Target, a zinc ribbon domain-containing protein from an Acidobacteriota bacterium (possibly just one domain of it): MRSAGVENRCPVCQARFRGARICSRCGADLEPLMLLAVKAWQLRQAARQALEAGNVERALGFAIEAQGIQGTDGGEALRLLGAWLKTVCGSSSCCSSPR

Starting binder, a 116-residue nanobody: QVQLVESGGGLVQPRGSLRLSCAASGFSSGPLAMSWYRQAPGKEREMVSTILYNYEFPNYSDSVKGRFTISRDNAKNTVYLHMNSLKPEDTAVYYCNAEDDYGYPWGQGTQVTVSS

The site was largely helical. Target M34, A37, V38 and W41 formed a hydrophobic strip, with loops carrying N8 and F17 to R21 at one end and polar R44, Q45 and R48 at the other. With each chain numbered sequentially rather than by an antibody scheme, the binder's CDR1 residues A33 and S35 sat against W41, its CDR2 covered the strip and the loops, and its CDR3 met the polar end, where E99 made a salt bridge to R44. All structures here were predicted, and every effect on binding was judged from those models rather than measured.

The first mutant was L32→F + N54→F + F57→Y. In the starting binder, L32 had no steady contact, N54 made a backbone hydrogen bond with target N8, and F57 lay against target R21, E31 and M34. The variant showed essentially unchanged predicted binding, and the start remained the running best. F32 grazed target T72, F54 rested on E7 and N8, and Y57 hydrogen-bonded to E31 while reaching L35 and V38. These peripheral gains and losses may simply have cancelled.

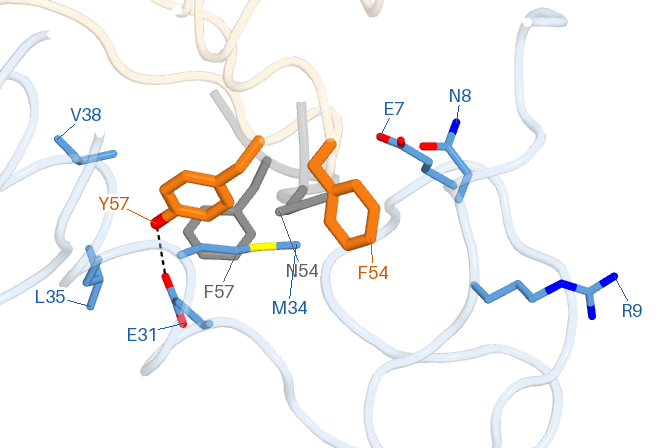
F57→Y and N54→F near target E7, N8, E31 and M34, with the old binder laid onto the new pose, old side chains gray, new ones orange and target residues blue. These views use one predicted model apiece and draw its polar contacts as dashes; the description keeps to bonds found in a majority of the models.

L52→T + A98→T changed a CDR2 leucine that covered target A37 and V38 and a CDR3 alanine with no lasting contact. After these mutations, the binder was predicted to hold the target more loosely than the running best. The complex could not be placed with confidence, so there were no new contacts to read. A short, polar threonine would plausibly cover the strip poorly, though T98 may have contributed.

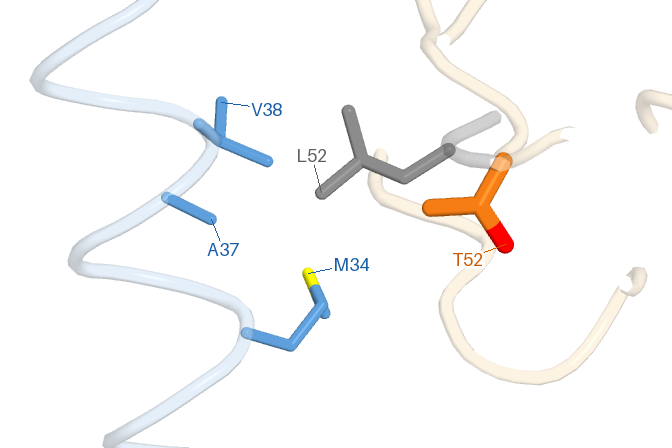
L52→T beside target M34, A37 and V38, with the mutant laid onto the earlier design's pose.

S35→A removed the hydroxyl from a serine lying against target W41. The variant's affinity was estimated to be close to that of the running best, and S35 was retained. Alanine touched the same ring, suggesting that the hydroxyl added little.

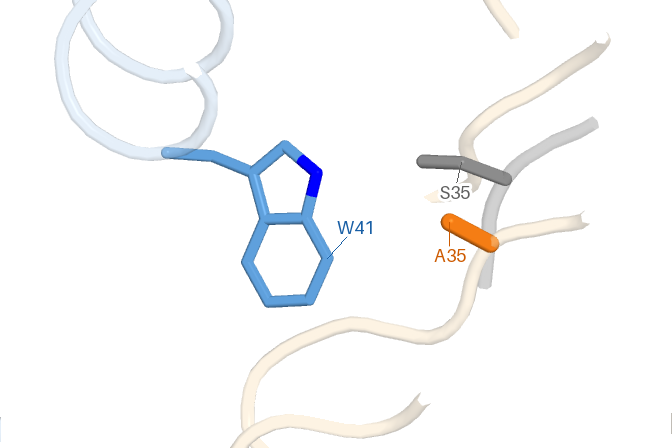
S35→A next to target W41.

Then came T50→G, at a CDR2 threonine that only brushed target W41. It helped predicted binding and became the running best. Glycine also just skimmed W41, and the gains appeared elsewhere: binder Y37 hydrogen-bonded to target Q45, E99 reached R48, and Y102 reached D73. Removing the branched side chain probably let the binder settle more comfortably around the protruding tryptophan.

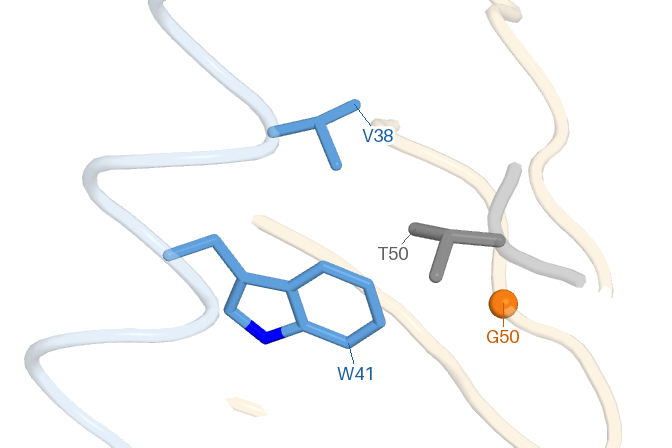
T50→G near target V38 and W41.

On that G50 background, Y55→W + N59→Y altered both flanks of CDR2. Y55 had been touching target N8, F17, M34 and A37, while N59 touched V38. Per the model, the pair probably enhanced recognition greatly, and it was carried forward. The pose shifted, with W55 nestled among target F17, G19, L30, L33 and M34, and Y59 lying across M34, L35 and V38. Binder E56 gained a backbone-to-backbone hydrogen bond with target G19, and framework M47 met W41 and Q42, while Y37 lost its bond and F57 left L35 and V38. The larger rings likely buried more hydrophobic surface, but their separate shares could not be resolved.

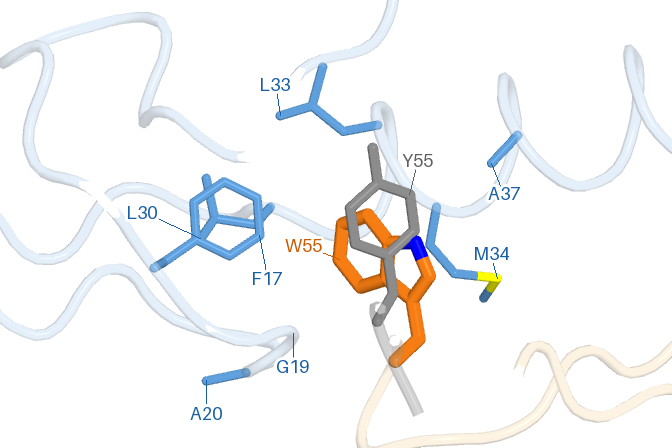
Y55→W among target F17, G19, L30, L33 and M34.

N54→D + W55→F + F57→Y followed. N54 had skirted the target loops, W55 occupied the pocket by F17 and L30, and F57 lay against A20, R21, E31 and M34. The variant showed sharply reduced predicted binding and was set aside. The pose moved: D54 stayed marginal, F55 left L30 and G19 for a spot extending toward V6, E7 and N8, and Y57 hydrogen-bonded to E31. Binder E56 lost its bond to G19, and Y59 lost M34. A new salt bridge from E99 to target R48 did not compensate. The smaller ring may have seated CDR2 less well, although the added aspartate could also have cost something.

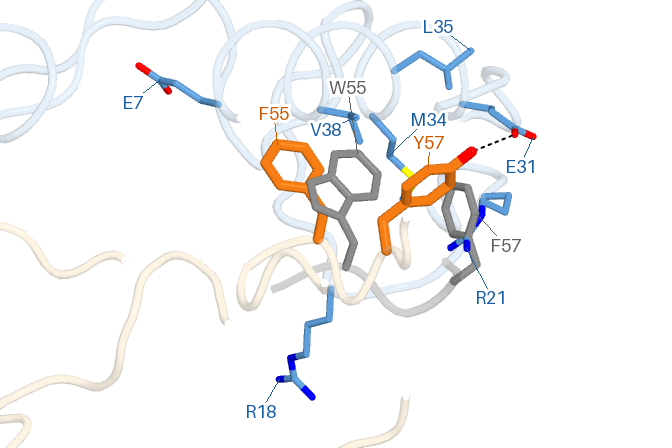
W55→F and F57→Y, with target E7, R18, R21, E31, M34 and V38.

W55→F + E56→D + Y59→N shortened the pocket tryptophan, the glutamate lying along target G19 and A20, and the tyrosine over M34, L35 and V38. After this, the modelled binder held on far more loosely than the running best. F55 kept only F17 and M34, N59 kept only V38, and binder F57 slid away from A20 and R21. D56 preserved the backbone bond to G19, so that bond alone was not enough. Lost hydrophobic coverage was the likeliest explanation.

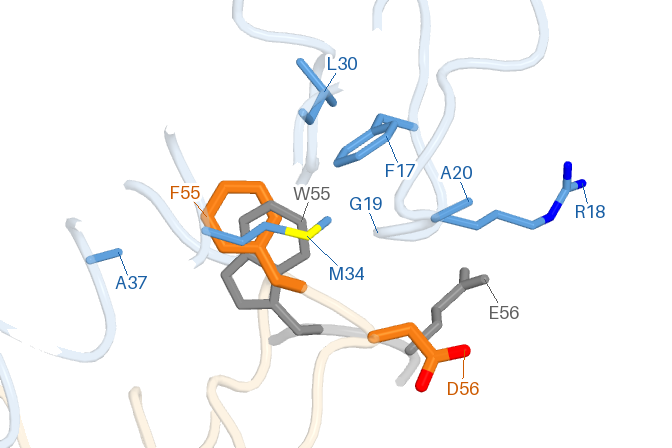
W55→F and E56→D near target F17, G19, A20, L30 and M34.

F57→Y was also tried by itself, adding a hydroxyl to the ring that lay against target A20, R21, E31 and M34. Its affinity was estimated to be about that of the running best, which kept F57. Tyrosine retained R21 and M34 but made no bond to E31 this time. Either ring seemed acceptable, which pointed to positions 54 and 55 as the trouble in the earlier N54→D + W55→F + F57→Y mutant.

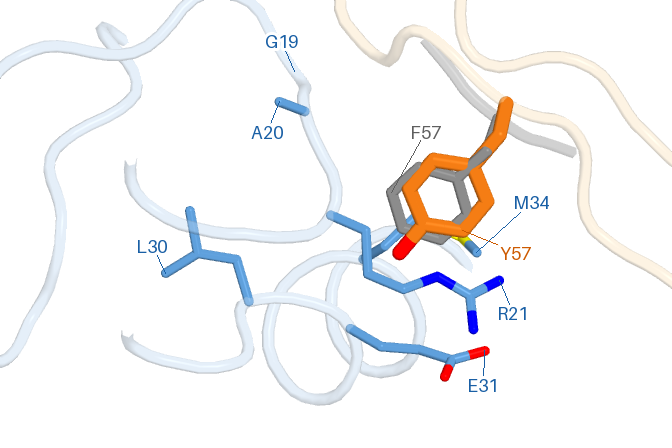
F57→Y near target A20, R21, E31 and M34.

Next was S35→T + Y102→W, enlarging the serine against target W41 and the CDR3 tyrosine against target D73, G74 and A77. The pair hurt predicted binding badly and was dropped. No reliable pose emerged. Threonine could have crowded W41, or tryptophan could have fitted poorly against the helix at G74 and A77, and the mutant did not distinguish between them.

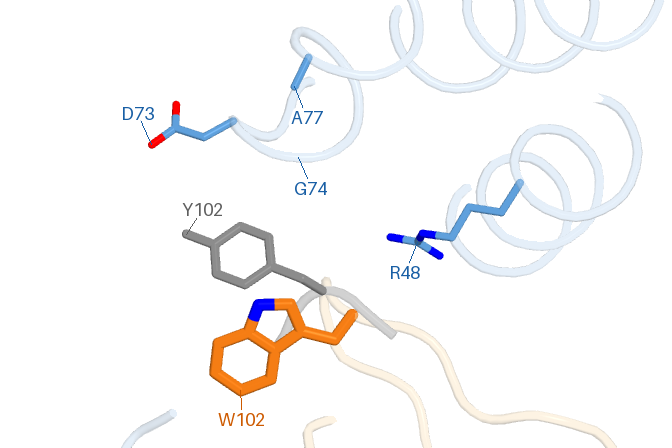
Y102→W with target R48, D73, G74 and A77.

Y59→L + Y102→R replaced the tyrosines over target M34, L35 and V38 and over D73, G74 and A77. According to the model, this probably impaired recognition severely. In a shifted pose, L59 touched V38 and W41 instead, and R102 found no steady partner, not even the acidic D73. Binder F57 also lost A20 and R21. Broad rings probably suited these surfaces better than a shorter aliphatic group or a flexible charge, though neither change was tested alone.

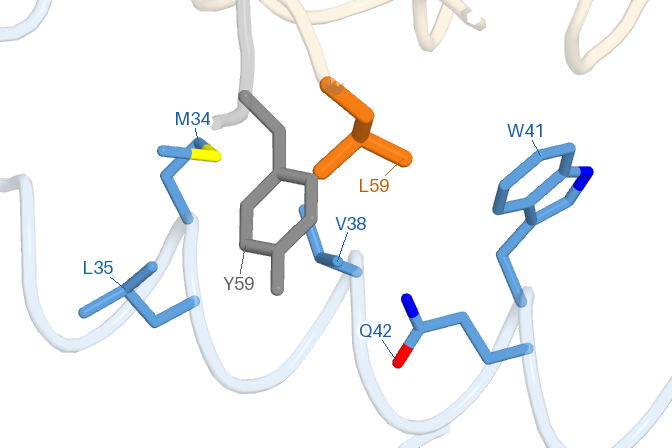
Y59→L beside target M34, L35, V38 and W41.

L52→F put a ring in place of the leucine that now touched target A37, V38 and W41. The variant showed reduced predicted binding, so leucine stayed. F52 kept V38 and W41 but lost A37. Binder A33 and S35 came away from W41, and W55 from L30, despite new contacts to W41 from Y37 and E99. Phenylalanine was apparently too bulky to let its neighbours sit properly.

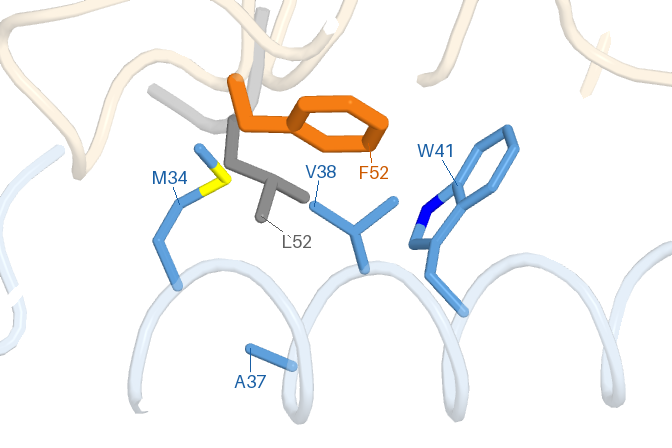
L52→F with target M34, A37, V38 and W41.

A98→S + D101→Y changed an alanine whose backbone now hydrogen-bonded to target Q45 and an aspartate that grazed target G74. With both mutations, the binder was expected to hold on about as tightly as the running best, which stayed in place. S98 only brushed Q45, and Y101 had no consistent contact. Binder Y102 lost D73 and Y104 lost L78, suggesting that these contacts and the backbone bond were dispensable.

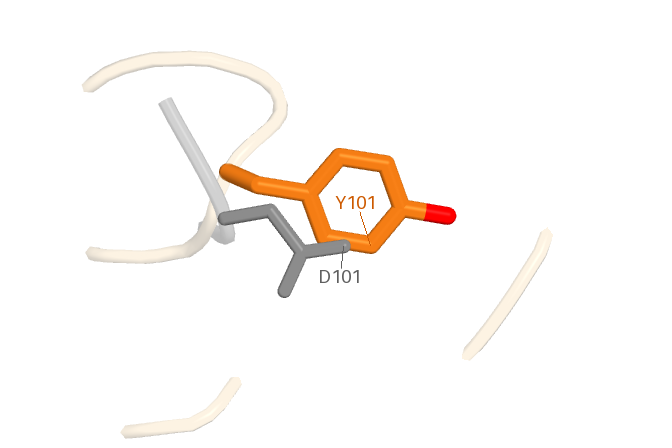
D101→Y, with no target residue close enough to be drawn.

S35→T + G50→N added bulk at two binder positions by target W41, where the serine touched the ring and the glycine hardly did. The estimated affinity was far lower than that of the running best. T35 still touched W41, and N50 only skimmed V38 and W41, but farther away binder Y104 lost Q45 and R48, and Y102 lost D73. Crowding near the tryptophan may have pried CDR3 away.

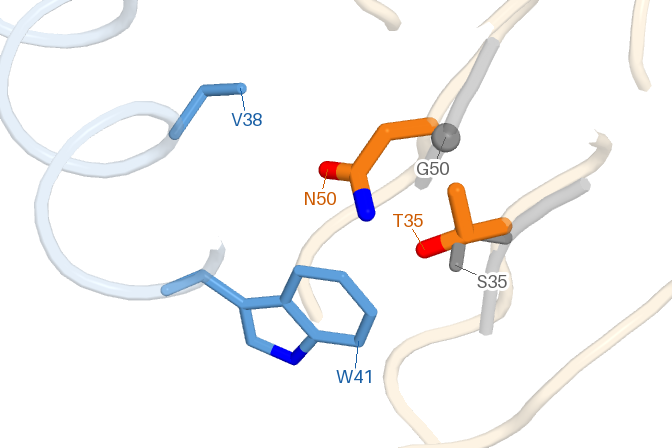
S35→T and G50→N near target V38 and W41.

Consider then G50→W alone, which put the largest side chain where glycine had scarcely reached target W41. It hurt predicted binding, and glycine was kept. W50 made extensive contact with target M34, A37, V38 and W41, but binder L52 lost its hold on A37, V38 and W41. The tryptophan seemed to displace a well-fitted neighbour. Like the earlier threonine and asparagine, it suggested that this position was best left empty.

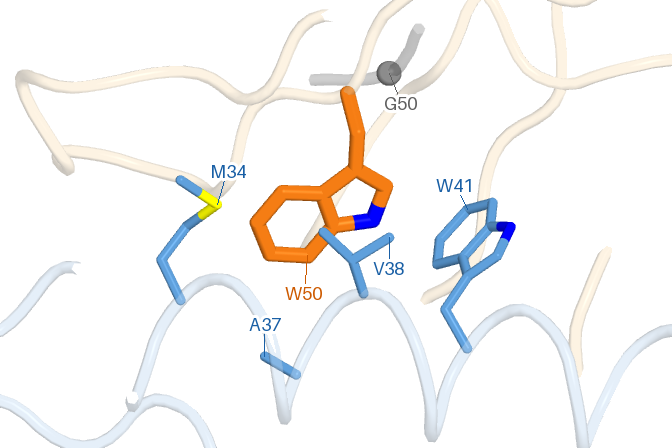
G50→W with target M34, A37, V38 and W41.

D100→W + D101→H + G103→Y remodelled CDR3, where D100 and G103 had no steady contact and D101 grazed target G74. Per the model, the combination probably enhanced recognition, and it became the running best. W100 still had no partner and H101 remained marginal, but Y103 lay against target R48 and Y102 extended to L78. Binder N97 lost its hydrogen bond to Q45, and Y102 left D73. Aromatic rings pair well with arginine, so Y103 was a plausible contributor, but removing the aspartates or reshaping the loop could have mattered as much.

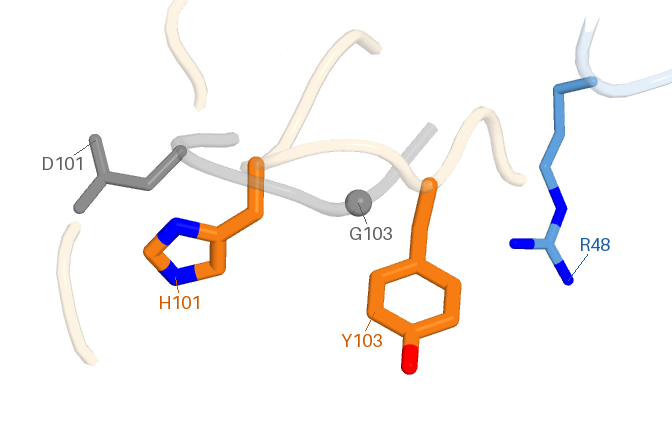
D101→H and G103→Y near target R48.

In that new loop, Y104→I replaced a tyrosine nestled among target R44, Q45, R48 and L78. The variant showed weaker predicted binding and was not kept. I104 made no steady contact, and binder Y102 came away from G74, A77 and L78. New contacts from N97 to target Q45, E99 to R48 and Y103 to E52 did not make up for this. The ring probably both lay against the long polar side chains and helped position the loop.

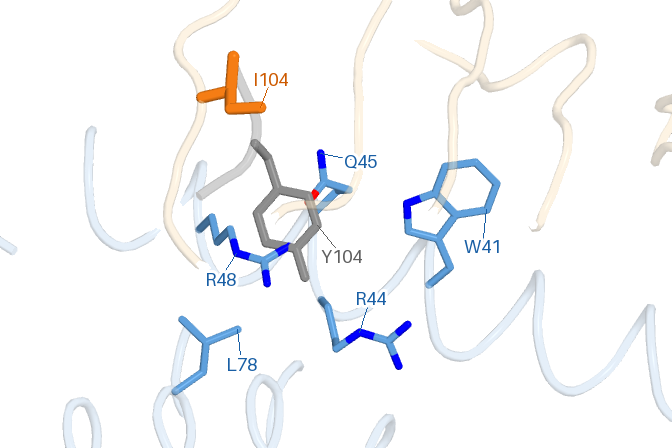
Y104→I with target R44, Q45, R48 and L78.

L52→N + Y59→E + Y102→W changed the leucine over target A37, V38 and W41, the tyrosine over M34, L35 and V38, and the tyrosine over G74, A77 and L78. Afterwards, the binder was predicted to hold on far more loosely than the running best, and its placement was uncertain. An amide and a carboxylate would be costly to bury on the hydrophobic strip, and the effect of W102 again could not be separated.

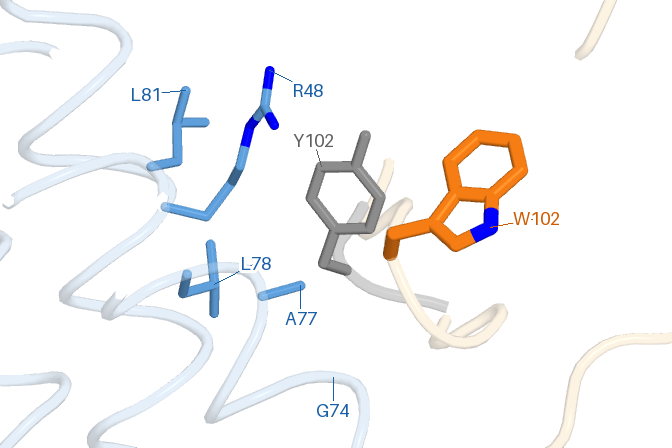
Y102→W near target R48, G74, A77 and L78, with the mutant laid onto the earlier design's pose.

S35→P + G50→E + E56→G altered the serine and glycine by target W41 and the glutamate whose backbone bonded to target G19. The affinity was estimated to be far below that of the running best, with no trustworthy pose. Proline could have disturbed the binder's strand, glutamate put charge and bulk beside W41, and glycine may have loosened CDR2. Any of these could have been responsible.

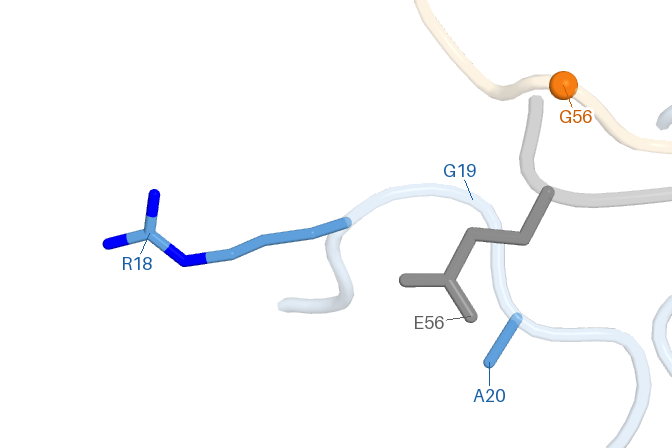
E56→G beside target R18, G19 and A20, with the mutant laid onto the earlier design's pose.

The best design overall carried T50→G + Y55→W + N59→Y + D100→W + D101→H + G103→Y. It had a confidently modelled interface and was predicted to bind far better than the start.

Its sequence: QVQLVESGGGLVQPRGSLRLSCAASGFSSGPLAMSWYRQAPGKEREMVSGILYNWEFPYYSDSVKGRFTISRDNAKNTVYLHMNSLKPEDTAVYYCNAEWHYYYPWGQGTQVTVSS

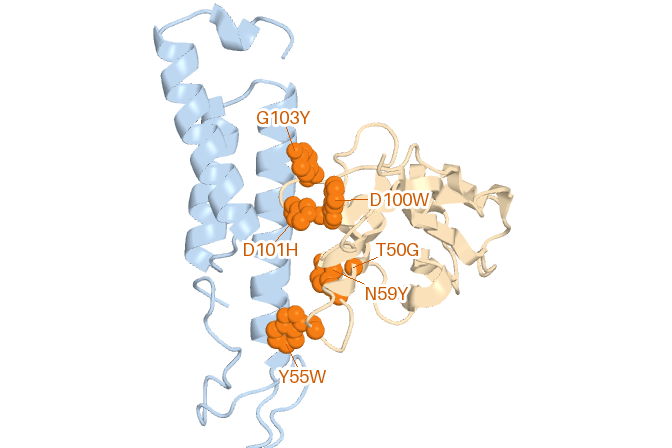
The whole final complex, with the target pale blue, the binder pale orange and the side chains that differ from the start as orange spheres.

Taken together, the predictions favored broad, well-fitted coverage of the target's hydrophobic strip. On the binder, that meant W55 in the pocket by target F17 and L30, phenylalanine or tyrosine at 57, Y59 across M34, L35 and V38, and a medium-sized leucine at 52, with the backbone of 56 bonded to G19. Target W41 needed room, provided by glycine at binder position 50 and serine or alanine at 35. At the other end, the models favored an aromatic CDR3, with Y104 among target R44, Q45 and R48, Y103 against R48 and Y102 over G74, A77 and L78, alongside the salt bridge from E99 to R44.

The things to avoid, by the same predictions, were bulk around W41, polar or charged groups on the strip, and the loss of the large rings at binder positions 55, 59, 102 and 104. Much of that evidence came from combined mutations, so the firmest individual preferences were for G50, L52 and Y104.